User: The target is the RGS domain of rhodopsin kinase grk7a from Danio rerio: FESLCEKQPIGKKLFRQYLSQGGPECTTAAEFLDDLNEWELSESAARDKARTNIINKFCKEGSKSSLTFLTGDVATKCKAVSDKDFEEVMGQVKTATKEFLKGKPFTEYQASPFFDKFL

The starting nanobody is: QVQLVETGGGLVQPGGSLRLSCTASGFTSDDGLMYWVRQAPGKGLEWLSEIIIDFDLTSYADSVKGRFTISRDNAKNTLYLQMNSLQPDDTAVYFCAKTGRLRLLGPDLPEYWGQGTQVTVSS

Predicted starting complex, target first:
């Protein structure tokens, strides 16, 4: 089908706008989920590079995009993640990240003018 | 093989209701966005409704808000569009569409489309 769409649904655009207003934690959570999805689609050397980039960007101590919303055992596993256990640990981190976004940021989004499309 | 198949179209009188179904097969993960889109005779594509699968977050175009409801049955990999209060200008071919994967911060472009199902609203 062609790119002749007259009007696009705006739900994800509004949700993305709301995430950017939720501060660094929300933005970092969204970046992590997107980067992890890219790793899941990658193969061979690109997959190895994406794994290394995720570890350096989100997991290492002092990283600029630390997943500060992680707590407990998952936070410990993320910080200590290695190439060997990456897939297992990222499964747990992915779940925790989605749960974070579904918590207060999502509840505040649902109560916000961005969610109500009668405006 | 990734496939989207729409069913449930047909002829209905003004004020009537229809429920469209879109069965998805061949997808390994239930992520991304799914859409309902329609094309009226001689018109361009009109985006009607969207669901962000991971968050069960729905949205609607103003033209159908309050009348149409998008929903999904994850167990059956089936997307629904419940259409109420149908009027003659709802006459169109209705398509289901899906992205390949979720990109929360990136652009969304549907990669997969169904063949469409005809909905005709006429006296």
């Amino acid at each position: 089908f062609e790119s002749l769409c007259e009007k696009q649904p705006i739900g994800k655009k509004l949700f993305r706008q709301y995430l950017s207003q939720g501060g660094p934690e929300c933005t970092t959570a969204a970046e992590f989920l997107d980067d992890l999805n890219e790793w899941e689609l990658s193969e061979s050397a690109a997959r190895d590079k994406a794994r290394t980039n995720i570890i350096n960007k989100f997991c290492k101590e002092g990283s600029k995009s630390s997943l500060t919303f992680l707590t407990g055992d998952v936070a410990t596993k993320c910080k200590a993640v290695s190439d060997k256990d990456f897939e297992e640990v990222m499964g747990q981190v992915k779940t925790a990240t989605k749960e974070f976004l579904k918590g207060k940021p999502f509840t505040e989004y649902q109560a916000s003018p961005f969610f109500d499309k009668f405006l | 093989q990734v496939q989207l198949v729409e069913t449930g179209g047909g002829l209905v009188q003004p004020g009537g209701s229809l429920r469209l179904s879109c069965t998805a097969s061949g997808f390994t993960s239930d992520d991304g966005l799914m859409y309902w889109v329609r094309q009226a005779p001689g018109k361009g594509l009109e985006w009607l409704s969207e669901i962000i699968i991971d968050f069960d977050l729905t949205s609607y175009a103003d033209s159908v808000k309050g009348r149409f409801t998008i929903s999904r049955d994850n167990a059956k990999n089936t997307l629904y569009l419940q259409m109420n209060s149908l009027q003659p200008d709802d006459t169109a071919v209705y398509f289901c569409a899906k992205t390949g994967r979720l990109r929360l911060l990136g652009p969304d472009l549907p990669e997969y489309w169904g063949q469409g199902t005809q909905v005709t609203v006429s006296s």

Model: All structures and binding effects here are computed predictions, not measurements.

User: What does Ile52→Leu/Asp54→Ala/Asp108→Gly do to the binder?

Model: Predicted binding is reduced, so the starting design remains the parent. There, Asp54 and Asp108 form salt bridges with target Lys98 and Lys12, respectively, and Ile52 rests against Lys12. The mutant has no reliable pose, but losing both charge pairs is a plausible cost.

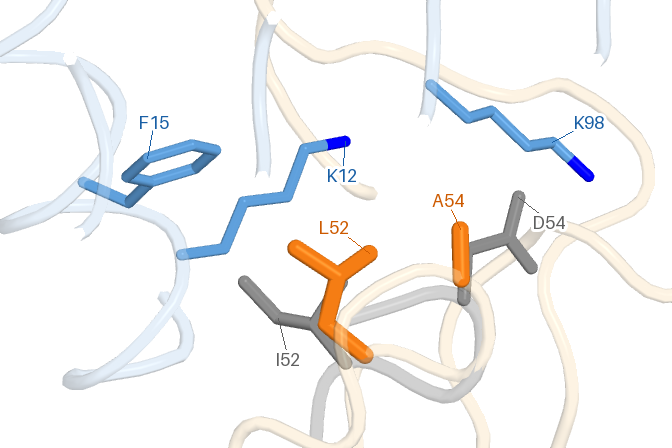
Asp54→Ala and Ile52→Leu near target Lys12, Phe15 and Lys98, with old side chains gray, new ones orange and target residues blue. Here and below, any dashes link polar atoms that lie close in one sampled model; only those that persist from model to model count as bonds in the text.

User: What about Leu105→His in CDR3?

Model: It is computed to be unfavorable and is dropped. Leu105 lies against target Arg16, Ala30 and Glu31, its backbone hydrogen-bonded to Asp34. The mutant cannot be placed confidently; a polar ring may fit this patch less well than leucine.

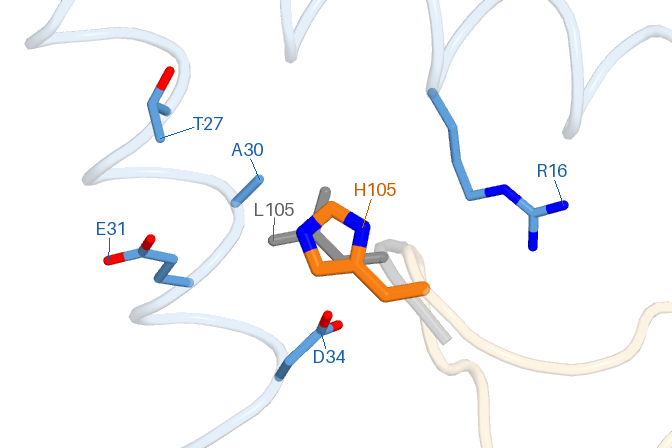
Leu105→His beside target Arg16, Ala30, Glu31 and Asp34.

User: And Phe55→Tyr/Leu105→Tyr?

Model: Predicted binding falls, and the parent stays. Phe55 in CDR2 touches target Phe15, Leu101 and Lys102. An added hydroxyl might suit that largely nonpolar site poorly, or Tyr105 might be too bulky, but no dependable pose supports either explanation.

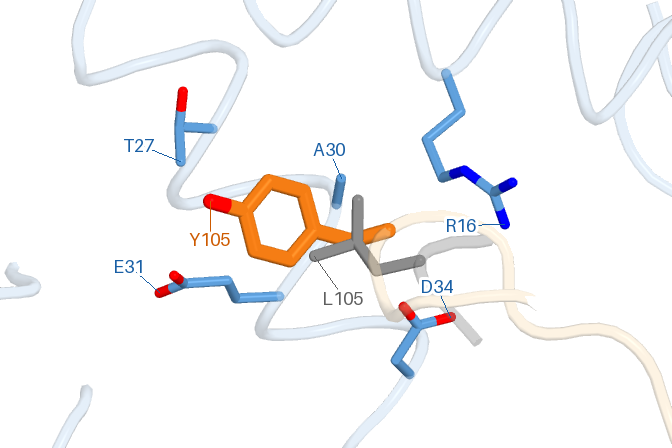
Leu105→Tyr near target Arg16, Ala30 and Glu31.

User: How does Asp31→Glu/Leu104→Met fare?

Model: Predicted binding is improved, making this the parent. In CDR1, Asp31 only grazes target Asn37, whereas the longer Glu31 forms salt bridges with target Lys94 and Lys98. In CDR3, Met104 keeps leucine's contacts with target Ala30, Leu33 and Asp34 and adds packing against Asp34. Either mutation could explain the gain, which comes despite lost hydrogen bonds to target Asn37 and Lys117.

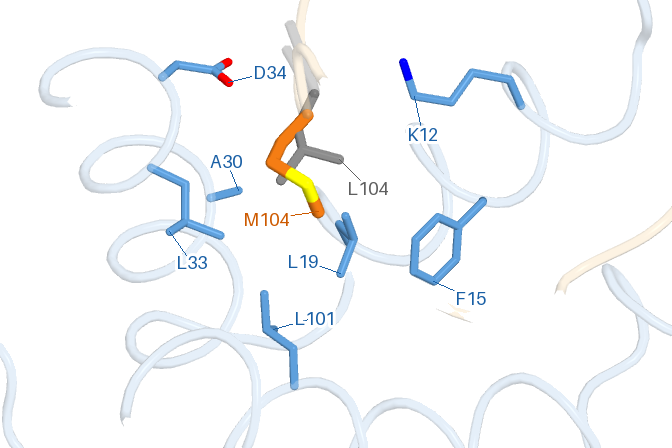
Leu104→Met among target Ala30, Leu33 and Asp34.

User: What happens with Leu102→Ile/Met104→Leu/Asp108→Asn?

Model: Predicted binding is sharply reduced, so none is kept. These CDR3 mutations remove Asp108's salt bridge to target Lys12, undo the methionine and reshape the lightly engaged Leu102. Without a trustworthy pose, the cause is unresolved.

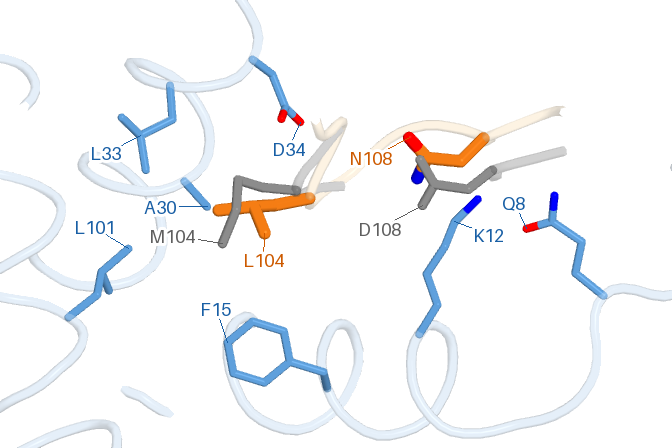
Met104→Leu and Asp108→Asn with target Lys12, Ala30, Leu33 and Asp34.

User: And Glu50→Phe/Asp108→Asn?

Model: This pair is computed to be favorable and is carried forward. Glu50 in CDR2 touches target Pro9 and hydrogen-bonds to the Lys12 backbone; in a shifted pose, Phe50 instead meets target Ile10, Leu14 and Phe115. Asn108 gives up the salt bridge and only brushes target Gly11 and Lys12. The new hydrophobic packing probably outweighs that loss, though neither mutation is tested alone.

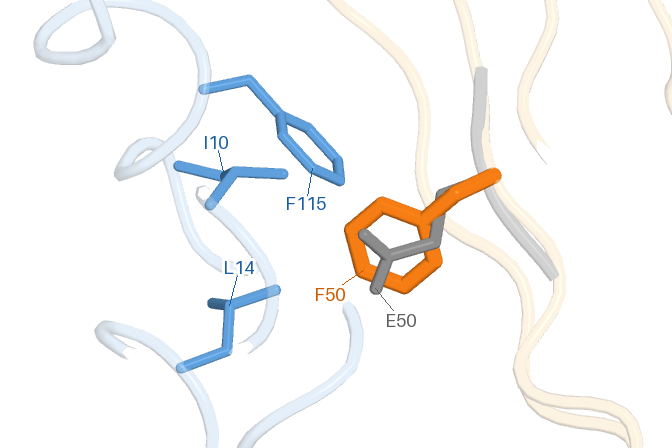
Glu50→Phe near target Ile10, Leu14 and Phe115, with the old binder laid onto the new pose.

User: What about Leu33→Ile/Asp56→Gly/Gly100→Leu, one in each CDR?

Model: Predicted binding improves, and this mutant becomes the parent. None of these positions holds a steady contact before, and afterward only Ile33 skims target Leu14. Binder Leu57 gains target Phe15 while binder Phe50 loses Leu14, but the contacts do not clearly explain the result.

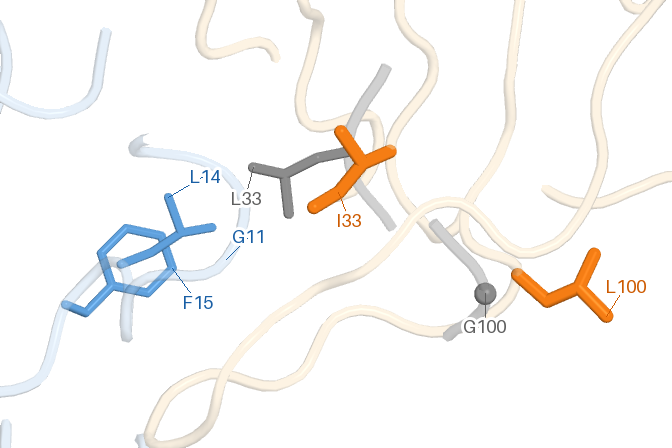
Leu33→Ile and Gly100→Leu near target Gly11, Leu14 and Phe15.

User: How about Tyr35→Trp/Phe55→Val/Ser59→Trp?

Model: It is computed to be strongly unfavorable and is discarded. In the parent, Tyr35 touches target Ile10, Ser59 touches target Leu119, and Phe55 nestles among target Lys98, Leu101, Lys102 and Phe106. Valine may underfill that site, or the tryptophans may crowd theirs; no reliable pose emerges.

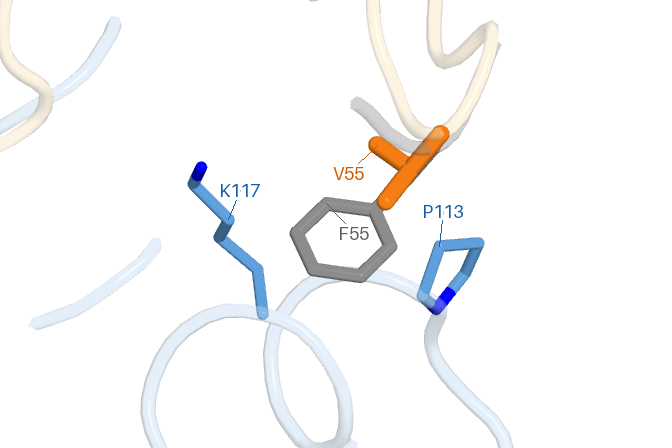
Phe55→Val with target Pro113 and Lys117, the old binder superimposed on the new pose.

User: What does Glu31→Asp/Phe50→Glu/Met104→Leu do?

Model: Predicted binding drops steeply, so the parent stands. Its Glu31 pairs with target Lys94 and Lys98, Phe50 contacts target Phe118 and Leu119, and Met104 sits among target Phe15, Ala30, Leu33, Asp34 and Phe106. These reversions plausibly weaken those contacts, although the mutant's placement is uncertain.

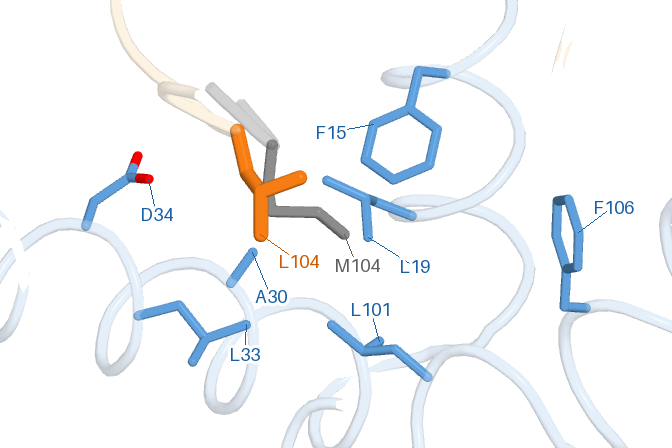
Met104→Leu among target Phe15, Ala30, Leu33 and Phe106.

User: And Asn108→Trp?

Model: Predicted binding is essentially unchanged, and Asn108 stays. Where asparagine makes glancing contact, tryptophan lies against target Ile10, Gly11, Lys12 and Phe15. However, binder Leu57 and Leu102 both lose Phe15, so the ring may merely trade one set of contacts for another.

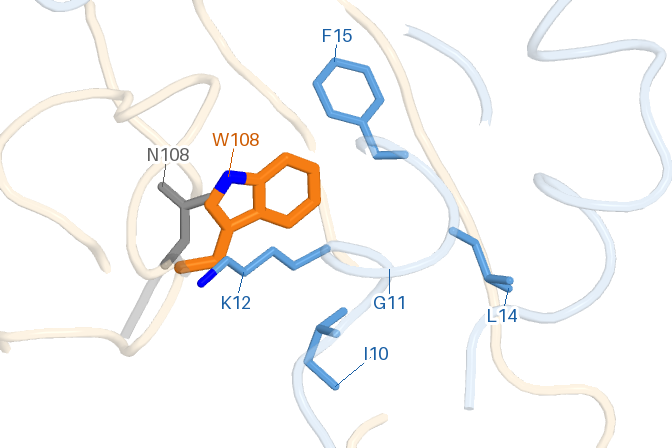
Asn108→Trp beside target Ile10, Gly11, Lys12 and Phe15.

User: What about Leu109→Ile?

Model: The mutation is computed to be favorable and joins the parent. This CDR3 side chain moves from target Cys5 to Ile10, while binder Leu57 exchanges target Phe15 for Phe115. Since size and hydrophobicity hardly change, branching nearer the backbone probably gives a better fit.

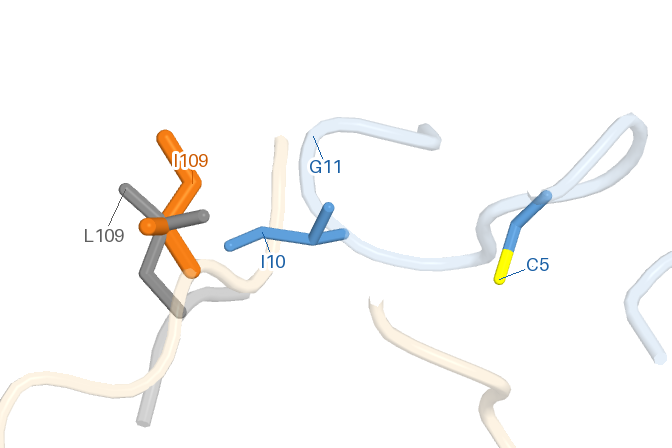
Leu109→Ile near target Cys5, Ile10 and Gly11.

User: How does Phe50→Tyr compare?

Model: Predicted binding is about the same, so Phe50 is retained. Phenylalanine contacts target Phe115, Phe118 and Leu119, while tyrosine keeps only Leu119. New packing of binder Leu105 against target Leu19 and Asp34 may compensate.

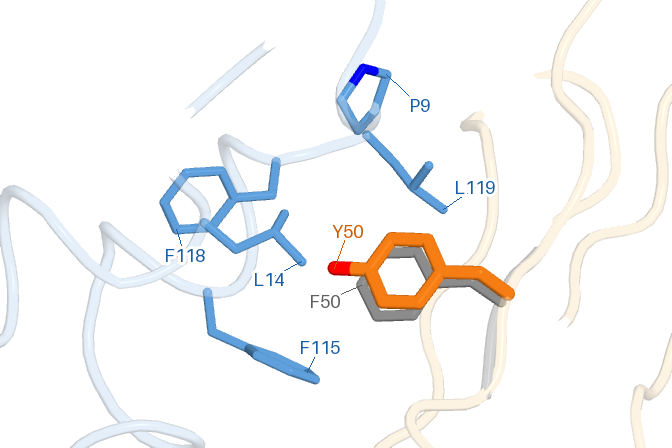
Phe50→Tyr beside target Phe115, Phe118 and Leu119.

User: And Ile52→Leu/Asp54→Trp in CDR2?

Model: Predicted binding is reduced, and neither is adopted. Both residues at 52 touch target Phe15. Trp54 reaches target Leu33 and Lys98 but cannot make aspartate's salt bridge to that lysine, and binder Glu31 loses its own as well. Leaving Lys98 without these partners is a likely cost.

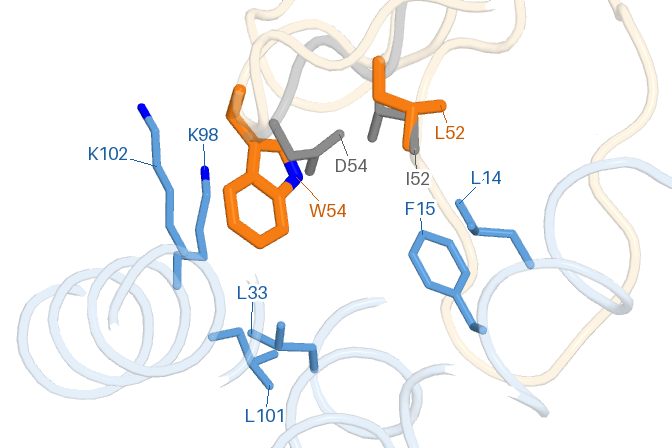
Asp54→Trp and Ile52→Leu with target Phe15, Leu33 and Lys98.

User: What about Ile52→Leu/Pro107→Arg?

Model: Predicted binding holds level, leaving the parent in place. Leu52 preserves the contact with target Phe15, and in CDR3 Arg107 keeps proline's contact with target Gly11 but loses Lys13. Leu52 thus seems tolerated, which points toward Trp54 as the previous mutant's problem.

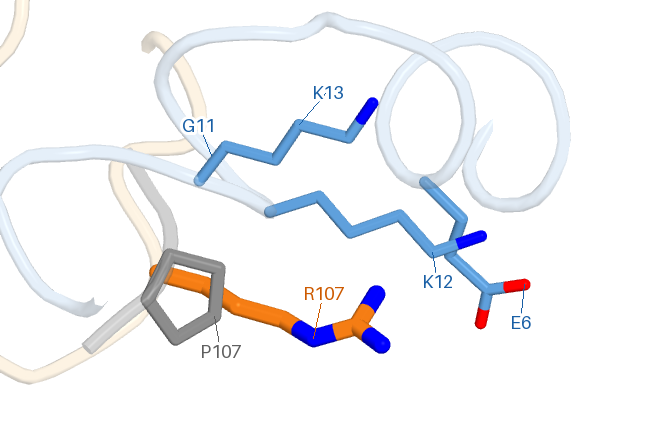
Pro107→Arg near target Glu6, Gly11 and Lys13.

User: What happens with Phe55→Trp/Ser59→Phe?

Model: Predicted binding is greatly reduced, and the pair is set aside. The binder adopts a different pose: Trp55 loses target Phe106 while gaining Leu33 and Thr107, and position 59 moves from target Phe115 to Glu108. The larger CDR2 side chains may not fit the parent's arrangement.

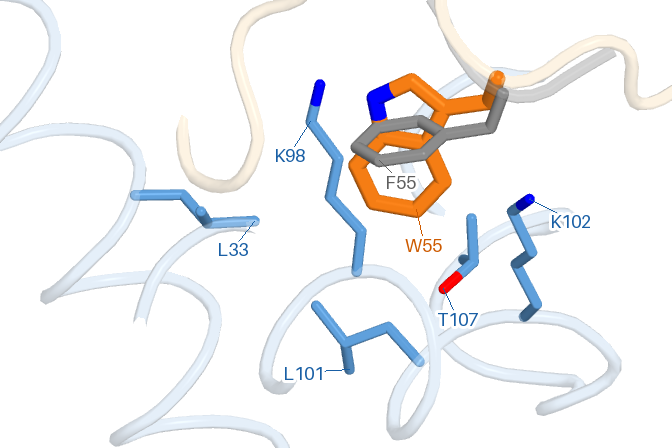
Phe55→Trp near target Leu33, Lys98, Leu101 and Lys102, with the old binder laid onto the new pose.

User: And Phe50→Glu/Met104→Phe?

Model: This is computed to be highly unfavorable, so the parent is kept. Glu50 abandons target Phe115, Phe118 and Leu119 to hydrogen-bond with the backbone of Ile10 and Gly11. Phe104 gains target Leu101 but loses Phe106. The pose shifts, and binder Asp54 and Phe55 lose packing against target Lys98. Lost hydrophobic contact at 50 and added bulk at 104 could both contribute.

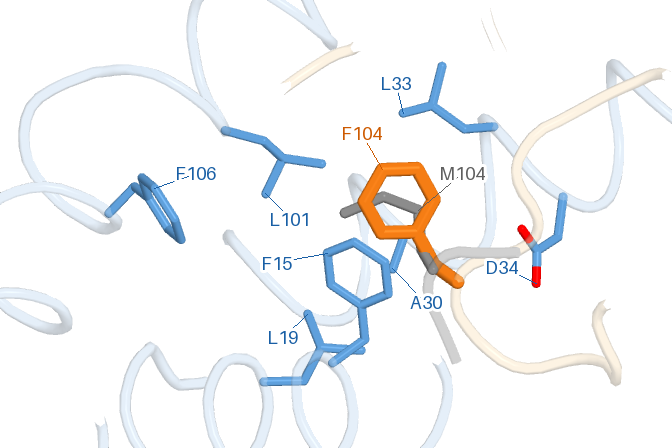
Met104→Phe among target Phe15, Leu33, Leu101 and Phe106.

User: Which design is best overall, and what does this target want?

Model: The best carries Asp31→Glu/Leu33→Ile/Glu50→Phe/Asp56→Gly/Gly100→Leu/Leu104→Met/Asp108→Asn/Leu109→Ile, numbered sequentially rather than by an antibody scheme. Its predicted binding is greatly improved over the start, with moderate confidence in the interface. Its sequence is: QVQLVETGGGLVQPGGSLRLSCTASGFTSDEGIMYWVRQAPGKGLEWLSFIIIDFGLTSYADSVKGRFTISRDNAKNTLYLQMNSLQPDDTAVYFCAKTLRLRMLGPNIPEYWGQGTQVTVSS

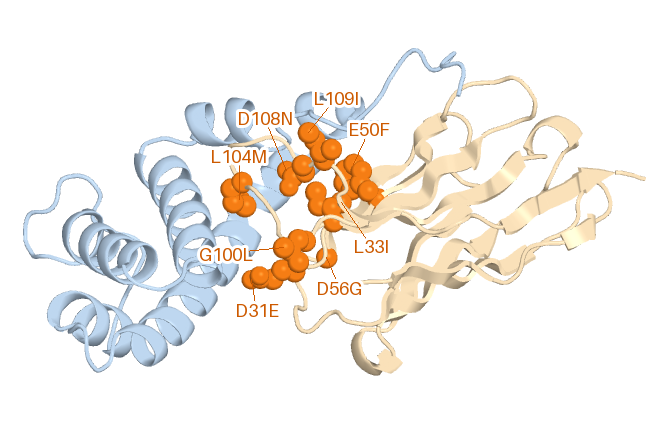
The final complex, with the target pale blue, the binder pale orange and side chains differing from the start as orange spheres.

The predictions favor close-fitting hydrophobic side chains: an aromatic at binder position 50 facing target Phe115, Phe118 and Leu119; Phe55 against target Leu101 and Phe106; Met104 among target Phe15, Ala30 and Leu33; Leu105 beside target Arg16 and Ala30; and Ile109 on target Ile10. They also favor acidic Glu31 and Asp54 at the target's Lys94 and Lys98 patch. Of these preferences, only Ile109 and Leu105 outperform alternatives in single mutations; the rest are inferred from combinations.

They disfavor histidine at 105 and combinations that remove Asp54, replace Phe55 or Met104, enlarge Ser59 or return glutamate to 50. Extra bulk alone, as with Trp108, need not improve predicted binding.